User: The target is a DUF2262 domain-containing protein from an unclassified Clostridium.

Target sequence: MLNDLKYFADNTWNQALNIDNKIVEITIQGTKEAPAELYLHLAEKVISDVDNYLYKAQKQLDTWNLAQSCTPQISSFYFGDYGYGNGKDMNGGFTVSFSDSDQHTMHTVKFDMHNIPIGYEMWFA

Starting minibinder sequence: MKLNVIIETDSPELAELGVAEIREFLRERGLDGNVTIEVVPAPPRPPRSAAAAAAPIRYHMWRDPDADDQ

Modelled complex:
């Protein structure tokens, strides 16, 4: 339930939730006035079924053998536009990000508006 | 299978280091067989967190569909 969203920065809105005894940040794209209704609805749907999407995201990391050093820890969800999901400069949907503190790496799985994983993003922290 | 990589950075120096770094990352994971790497400038983007917005270099990855019949 996303009933405590606060304006974060640059037309995004943010709230923390406790998921699997971890503090997870939820960020939703919108305007300075409010979160976008499209992405708020998507977020409520995905978060109500969160274990399913964590499993799917982790499976993507495992299938690609991308996070080898230790078990990555869920860090955040982002609901909004992002780049280079399937080669497109702009995609809509959501991302799930995991931190790997031993390797100082962030791993992000990108899902489209149909909740299908279509890409991956990383950076070395 | 073909893996596509976009290295997103505004720094030519970091782009050069990033190409080397991502090739080694992929080699260590057995993913270096058929890889296309492109470097692009960092566009303005919505911040997902301060750390993400400040990252000097990002790697986007996706695989081509297995529909190349030409």

Model: All structures and binding outcomes here are predictions, with no measured affinities behind them.

User: The first step changes binder arginine 29 to methionine, tyrosine 59 to glutamate and arginine 63 to tyrosine. What happens?

Model: Arg29 hydrogen-bonds to the backbone of target Asn65 and Leu66. Tyr59 pairs backbones with target Met122 and lies against Met122 and Phe124, while Arg63 touches target Trp64. The variant ranks far lower, with no reliable binding mode. Placing a charge beside nonpolar residues may contribute, though the three effects cannot be separated.

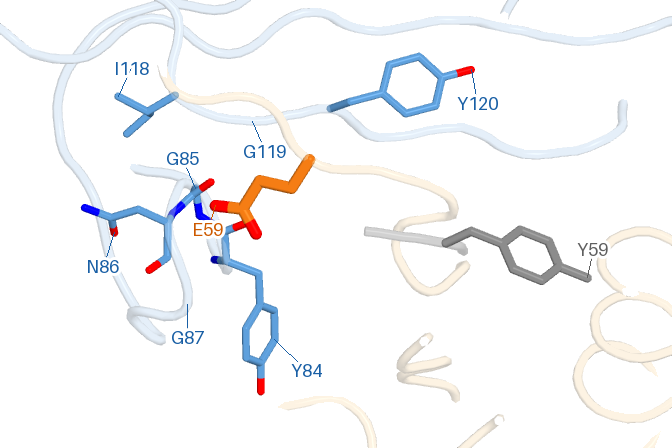
Tyrosine 59 (gray) to glutamate (orange), overlaid on the earlier pose, with target residues including Tyr84, Ile118 and Tyr120 in blue. Throughout, dashed lines are the polar contacts of just the one model drawn; the discussion ignores those that don't recur across predictions.

User: What about leucine 3 to glutamine, glutamate 28 to threonine and arginine 58 to leucine?

Model: Leu3 rests on target Trp64, Glu28 grazes target Gln68, and Arg58 forms a salt bridge with target Glu121. The combination is predicted to be very damaging. Its placement is uncertain, plausibly because it sacrifices both a hydrophobic contact and a charge pair.

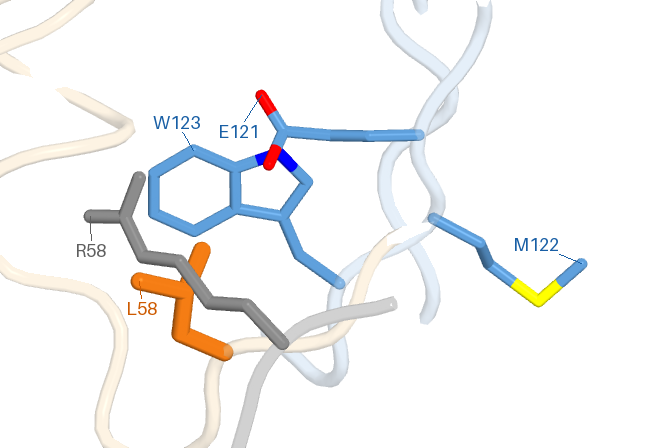
Arginine 58 to leucine, with target Glu121, Met122 and Trp123.

User: And leucine 3 to phenylalanine alone?

Model: Leu3 meets target Trp64 from the binder's first strand. This variant is predicted to bind far worse. No dependable pose emerges, so the rigid ring may be too bulky here.

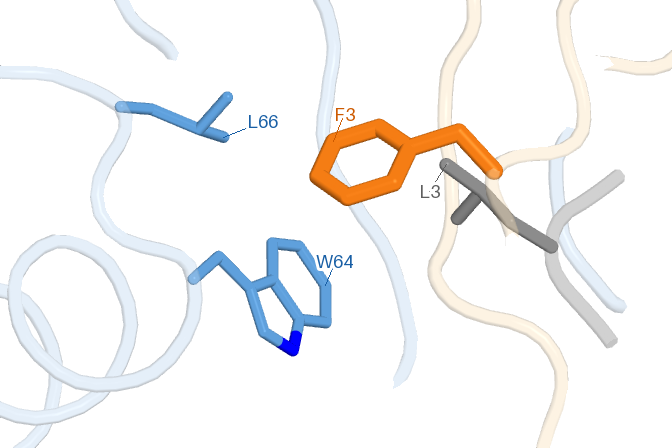
Leucine 3 to phenylalanine, with target Trp64 and Leu66.

User: How do glutamate 21 to tryptophan, arginine 48 to glutamine and alanine 50 to glycine fare?

Model: Glu21, in the binder's helix, touches target Phe124. In its long loop, Arg48 contacts target Tyr78 and pairs with Glu121, while Ala50 brushes target Phe8. The set is predicted to be neutral and is not kept. Trp21 covers target Met122 and Phe124, but Gln48 and Gly50 make no lasting contact, so gains may offset losses.

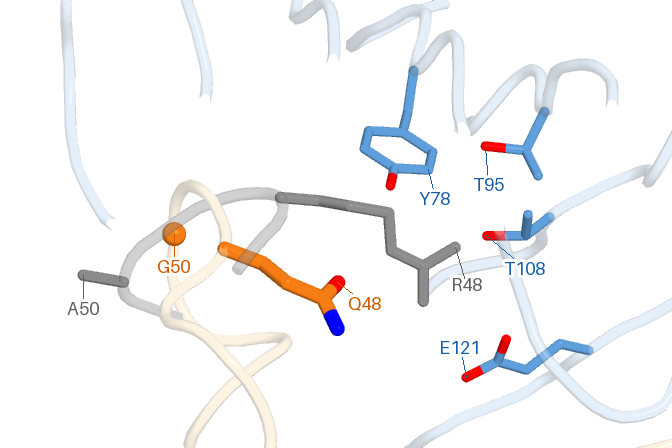
Arginine 48 to glutamine and alanine 50 to glycine, with target Tyr78 and Glu121.

User: What comes of alanine 55 to arginine with tyrosine 59 to histidine?

Model: Ala55 sits against target Trp123, and Tyr59 against target Met122 and Phe124. The pair is predicted to be strongly deleterious, leaving the complex ill-defined. Arginine may crowd the tryptophan, or histidine may cover the nonpolar patch poorly.

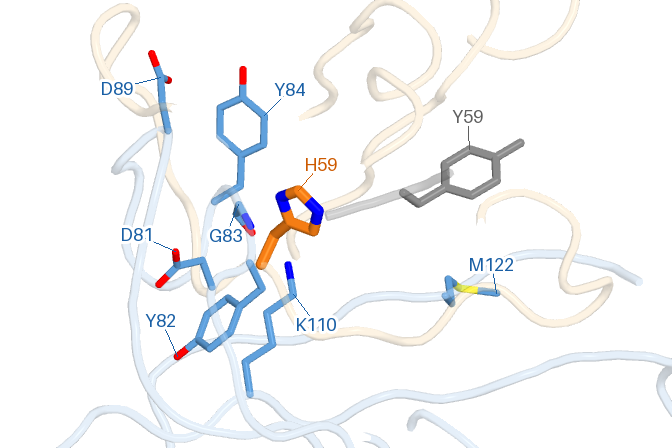
Tyrosine 59 to histidine, overlaid on the earlier pose, with target Tyr84, Lys110 and Met122.

User: What does valine 40 to phenylalanine do?

Model: Val40, on the binder's second strand, touches target Tyr84. The substitution ranks far lower and yields no trustworthy pose. Space beside that tyrosine is probably limited.

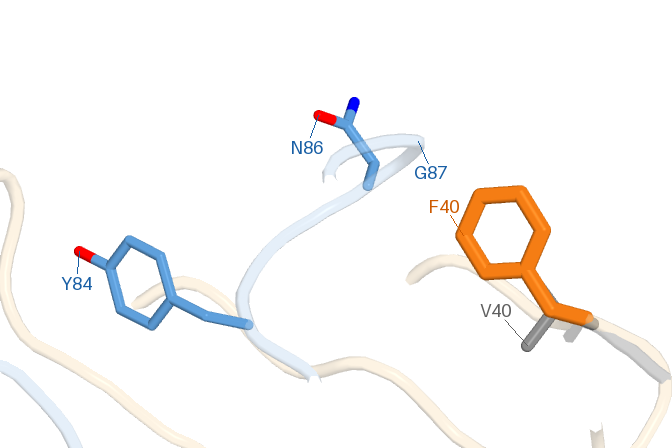
Valine 40 to phenylalanine, with target Tyr84, Asn86 and Gly87.

User: And arginine 48 to tryptophan with serine 49 to asparagine?

Model: Arg48 engages target Tyr78 and Glu121, while Ser49 has no stable partner. The variant is predicted to bind worse, with an uncertain pose. Since glutamine at 48 is tolerated in another combination, tryptophan's bulk or the new asparagine may matter more than the lost salt bridge.

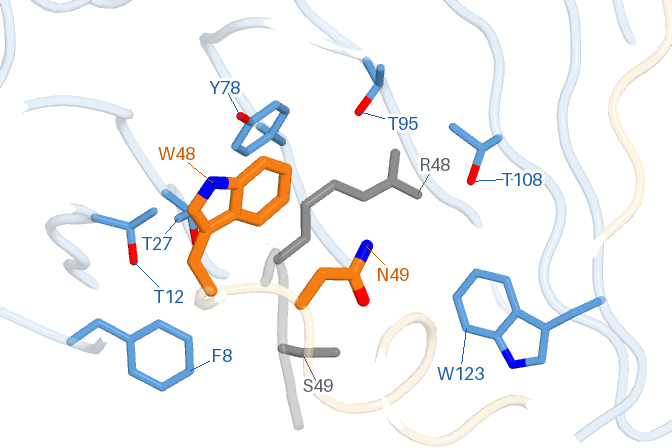
Arginine 48 to tryptophan and serine 49 to asparagine, overlaid on the earlier pose, with target Phe8, Thr27 and Tyr78.

User: The next step takes glutamate 21 to methionine, arginine 29 to glutamine and arginine 58 to phenylalanine. How does it compare?

Model: The original residues meet target Phe124, the Asn65 loop and Glu121, respectively. The trio ranks far lower, so the starting design remains the current lead. Without a credible pose, losing the arginines' polar bonds is only a possible explanation.

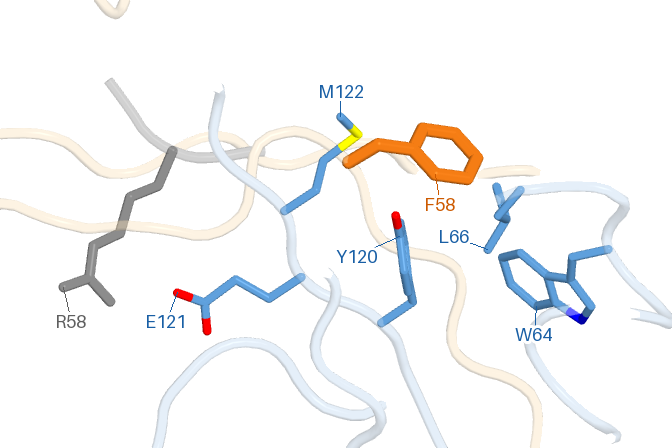
Arginine 58 to phenylalanine, overlaid on the earlier pose, with target Tyr120, Glu121 and Met122.

User: What about proline 47 to arginine with alanine 52 to aspartate?

Model: In the binder's loop, Pro47 lies against target Ala9 and Asp10, and Ala52 against target Trp123. The pair is predicted to be advantageous and becomes the current lead. Arg47 rests on target Phe8 and makes a backbone hydrogen bond to Asp10, while Asp52 only skims target Trp123. Replacing proline frees a backbone amide, which may help, although neither substitution is tested alone.

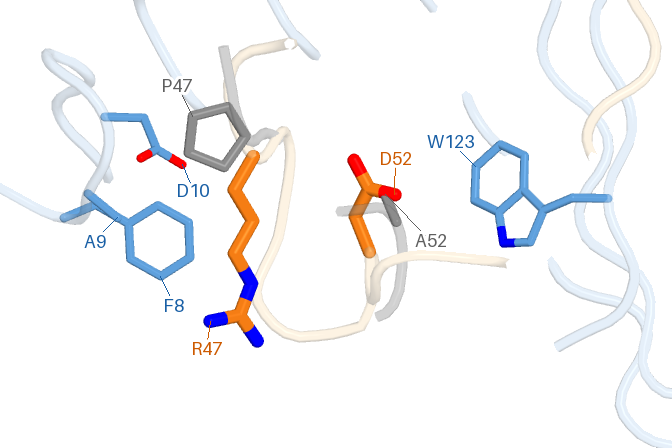
Proline 47 to arginine and alanine 52 to aspartate, with target Phe8, Asp10 and Trp123.

User: How about proline 46 to glutamate, arginine 58 to serine and arginine 63 to glutamate?

Model: Pro46 lightly touches target Asp10, Thr12 and Tyr78. Arg58 meets target Glu121 and Trp123, and Arg63 meets target Trp64. This step is predicted to be severely damaging, with no settled arrangement. The shift toward negative charge may suit these nearby acidic residues poorly.

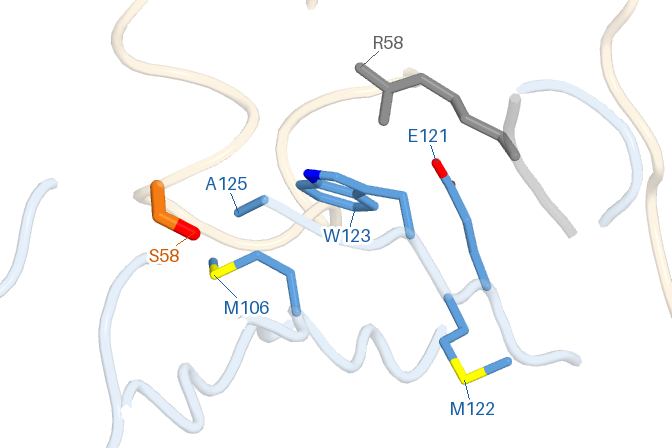
Arginine 58 to serine, overlaid on the earlier pose, with target Glu121 and Trp123.

User: What follows from isoleucine 6 to valine, glutamate 38 to tyrosine and tryptophan 62 to leucine?

Model: Ile6 touches target Tyr84, and Glu38 pairs with target Lys88. Trp62 spans the target loop from Tyr84 to Gly87, hydrogen-bonding to the Asn86 backbone. The variant is predicted to bind far worse. Val6 shifts to target Gly85, Tyr38 finds no steady partner, and Leu62 retains only target Tyr84, which binder His60 loses. A looser hold on this loop probably outweighs contacts gained elsewhere.

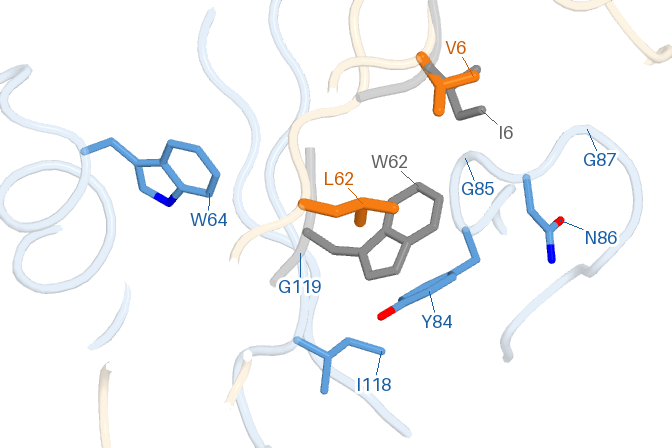
Tryptophan 62 to leucine and isoleucine 6 to valine, with target Tyr84, Gly85 and Asn86.

User: And isoleucine 6 to leucine alone?

Model: Ile6 reaches target Tyr84 from the first strand. The substitution ranks higher and joins the current lead. Leu6 keeps that contact, binder Pro41 gains a backbone hydrogen bond to the same tyrosine, and binder Pro43 settles against target Gly83 and Tyr84. Moving the side chain's branch point seems to let neighboring segments fit more closely.

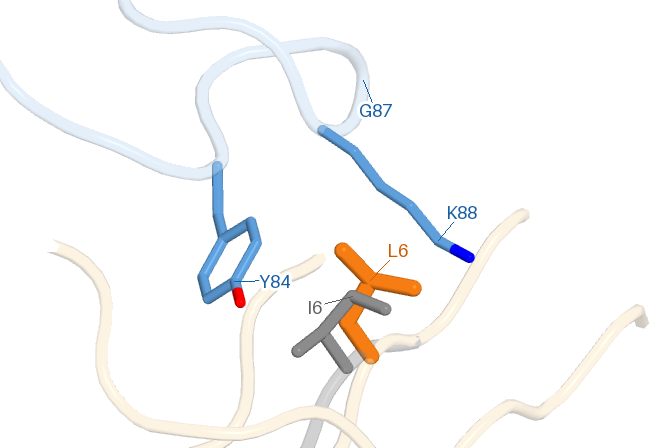
Isoleucine 6 to leucine, with target Tyr84, Gly87 and Lys88.

User: What about leucine 6 to serine with proline 46 to glutamate?

Model: Leu6 contacts target Tyr84, and Pro46 now rests on target Thr12 and Tyr78. The pair is predicted to be highly deleterious and cannot be placed reliably. Serine may be too small and polar for the tyrosine, while glutamate may loosen the binder's loop.

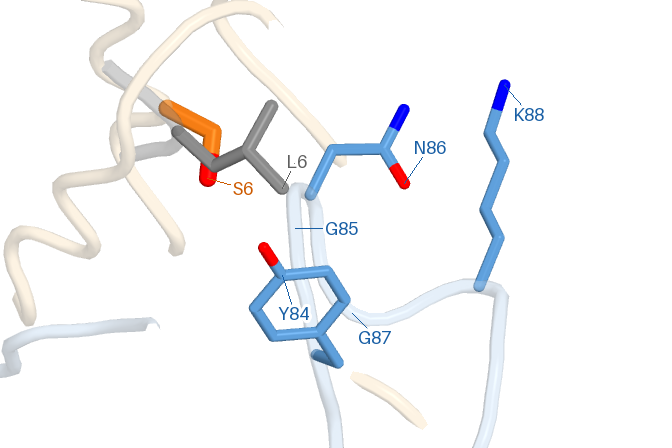
Leucine 6 to serine, with target Tyr84 through Lys88.

User: How do glutamate 38 to glutamine, alanine 55 to aspartate and tyrosine 59 to tryptophan fare?

Model: Glu38 pairs with target Lys88, Ala55 touches target Trp123, and Tyr59 covers target Met122 and Phe124. The design ranks far lower, with its binding mode unresolved. A lost salt bridge, a charge beside tryptophan or an oversized ring could each contribute.

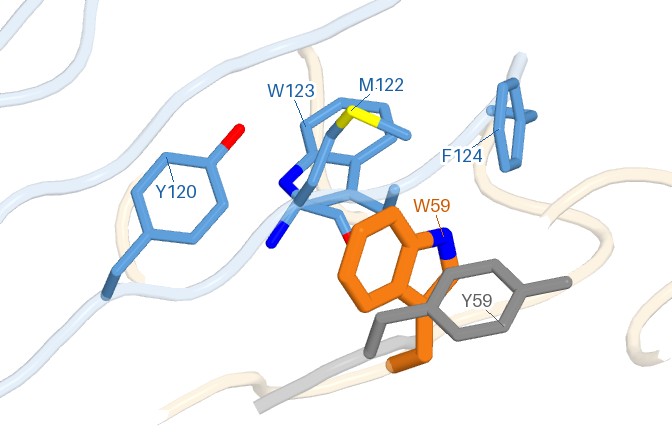
Tyrosine 59 to tryptophan, with target Met122, Trp123 and Phe124.

User: And serine 49 to lysine with tryptophan 62 to threonine?

Model: Ser49 grazes target Phe8, Glu25, Thr27 and Ser76. Trp62 lies on target Asn86 and Gly87, bonding to the former's backbone. The variant is predicted to bind far worse and lacks a convincing pose. Both steps that shrink Trp62 fare badly, suggesting its broad ring matters, though neither isolates it.

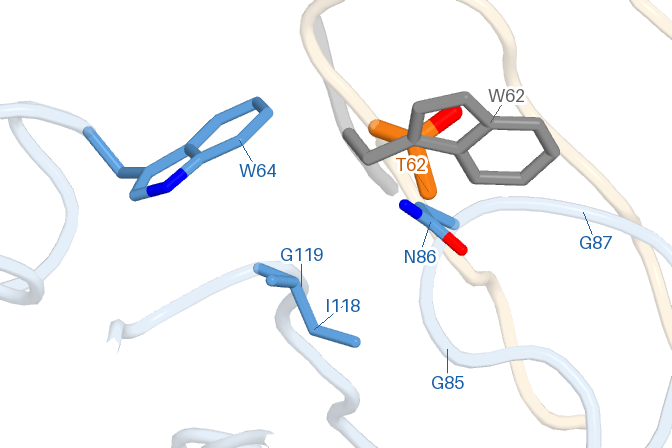
Tryptophan 62 to threonine, overlaid on the earlier pose, with target Trp64, Asn86 and Gly87.

User: What comes of leucine 3 to valine, proline 43 to arginine and alanine 50 to arginine?

Model: Leu3 touches target Trp64, Pro43 touches target Gly83 and Tyr84, and Ala50 makes a backbone hydrogen bond to target Glu25. The step is predicted to be beneficial, and all three substitutions enter the current lead.

Those contacts persist. Arg43 also reaches target Met90 and hydrogen-bonds to the Lys88 backbone. Arg50 adds a salt bridge with target Glu25, a hydrogen bond to Asn14 and packing against Phe8. Elsewhere, binder Glu8 gains contact with target Tyr84. The long arginines plausibly help by combining packing with polar bonds.

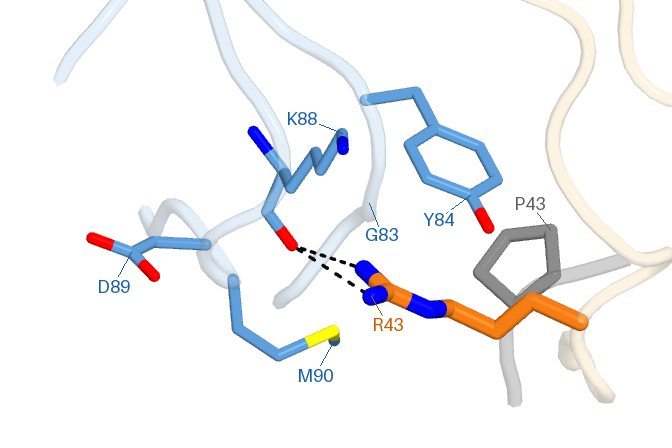
Proline 43 to arginine, with target Tyr84, Lys88 and Met90.

User: What does glutamate 8 to tryptophan do?

Model: Glu8, on the binder's first strand, lies against target Tyr84. The substitution is predicted to be very damaging. Trp8 touches target Gly83 instead, binder Val40 and Pro41 lose target Tyr84, and binder Glu38 loses its salt bridge. The large ring probably pries this region apart.

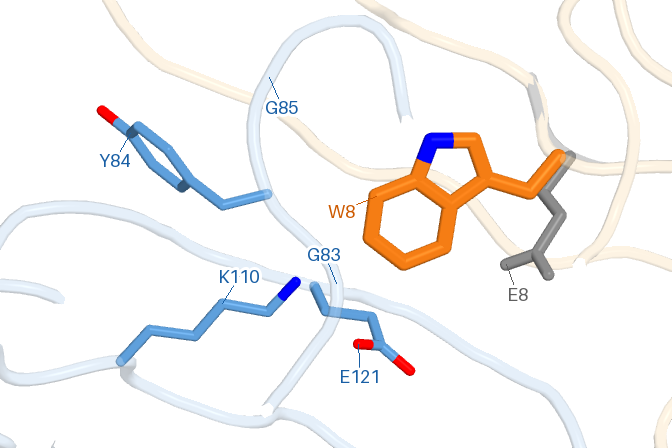
Glutamate 8 to tryptophan, with target Gly83, Tyr84 and Lys110.

User: And glutamate 8 to glutamine with arginine 29 to leucine?

Model: Glu8 touches target Tyr84, and Arg29 touches target Asn65. The pair ranks far lower. Gln8 keeps its contact and Leu29 spreads over target Asn65, Leu66 and Gln68, but binder Val3 loses target Trp64, and binder Arg43 loses target Gly83 and Met90. With gains as well as losses, the contacts do not clearly explain so large a drop.

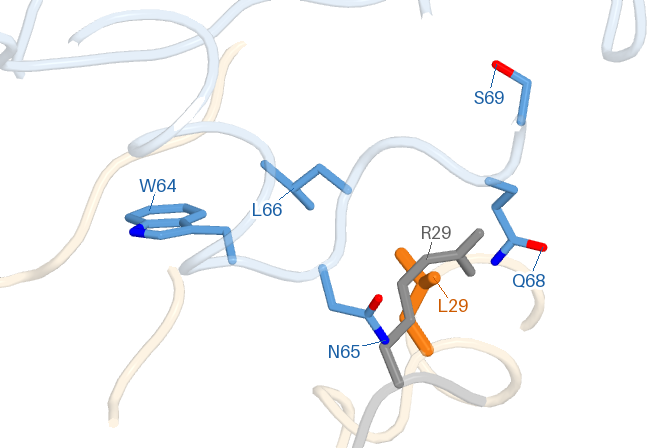
Arginine 29 to leucine, with target Asn65, Leu66 and Gln68.

User: What about glutamate 28 to proline with arginine 50 to alanine?

Model: Glu28 has no consistent target partner, while Arg50 engages target Phe8, Asn14 and Glu25. The variant is predicted to bind worse. Pro28 likewise lacks a partner, and Ala50 keeps only the backbone bond to target Glu25. The missing arginine contacts are a likely cause, but proline may also disturb the binder's helix.

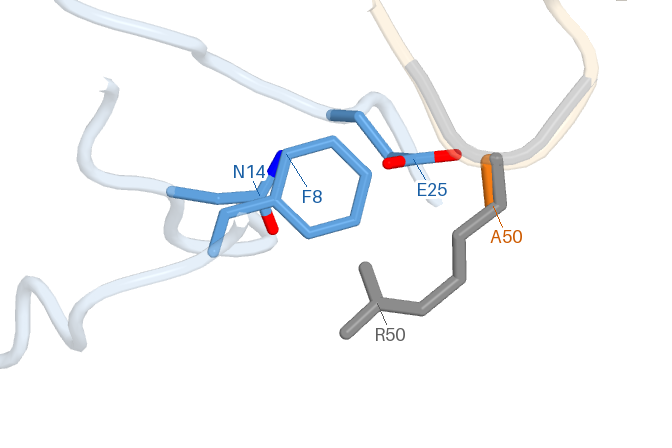
Arginine 50 to alanine, with target Phe8, Asn14 and Glu25.

User: Which design ranks highest overall?

Model: The current lead does, and it is predicted to bind far better than the start. It carries leucine 3 to valine, isoleucine 6 to leucine, proline 43 to arginine, proline 47 to arginine, alanine 50 to arginine and alanine 52 to aspartate, and its interface is modelled with confidence.

Final sequence: MKVNVLIETDSPELAELGVAEIREFLRERGLDGNVTIEVVPARPRPRRSRADAAAPIRYHMWRDPDADDQ

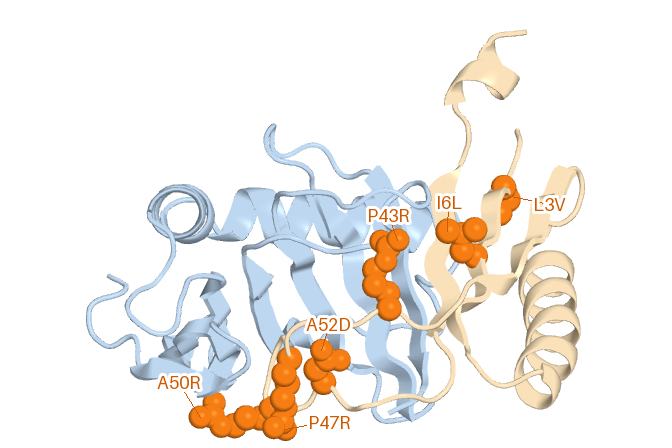
The final complex, with the target pale blue, the binder pale orange and side chains that differ from the start as orange spheres.

User: What does this target want from a binder?

Model: The predictions favor a binder strand that pairs through Tyr59 and Met61 with the backbone of target Met122 and Tyr120. Along it, they favor Arg58 beside target Glu121, tyrosine at 59 over target Met122 and Phe124, and a broad Trp62 against target Asn86 and Gly87.

Around the target's aromatic rings, they favor modest aliphatic side chains: Val3 or Leu3 at target Trp64, Leu6 and Val40 at target Tyr84, and Ala55 at target Trp123. They also favor keeping binder Glu8, Arg29 and Glu38, and adding loop arginines, with 43 reaching toward target Lys88 and Met90, and 47 and 50 covering the patch around target Phe8, Asp10 and Glu25. Many of these preferences rest on combined substitutions.

The clearest thing to avoid, seen in single substitutions, is aromatic bulk at binder positions 3, 8 and 40. Every combination that replaces Arg58, Tyr59 or Trp62 is also predicted to bind far worse.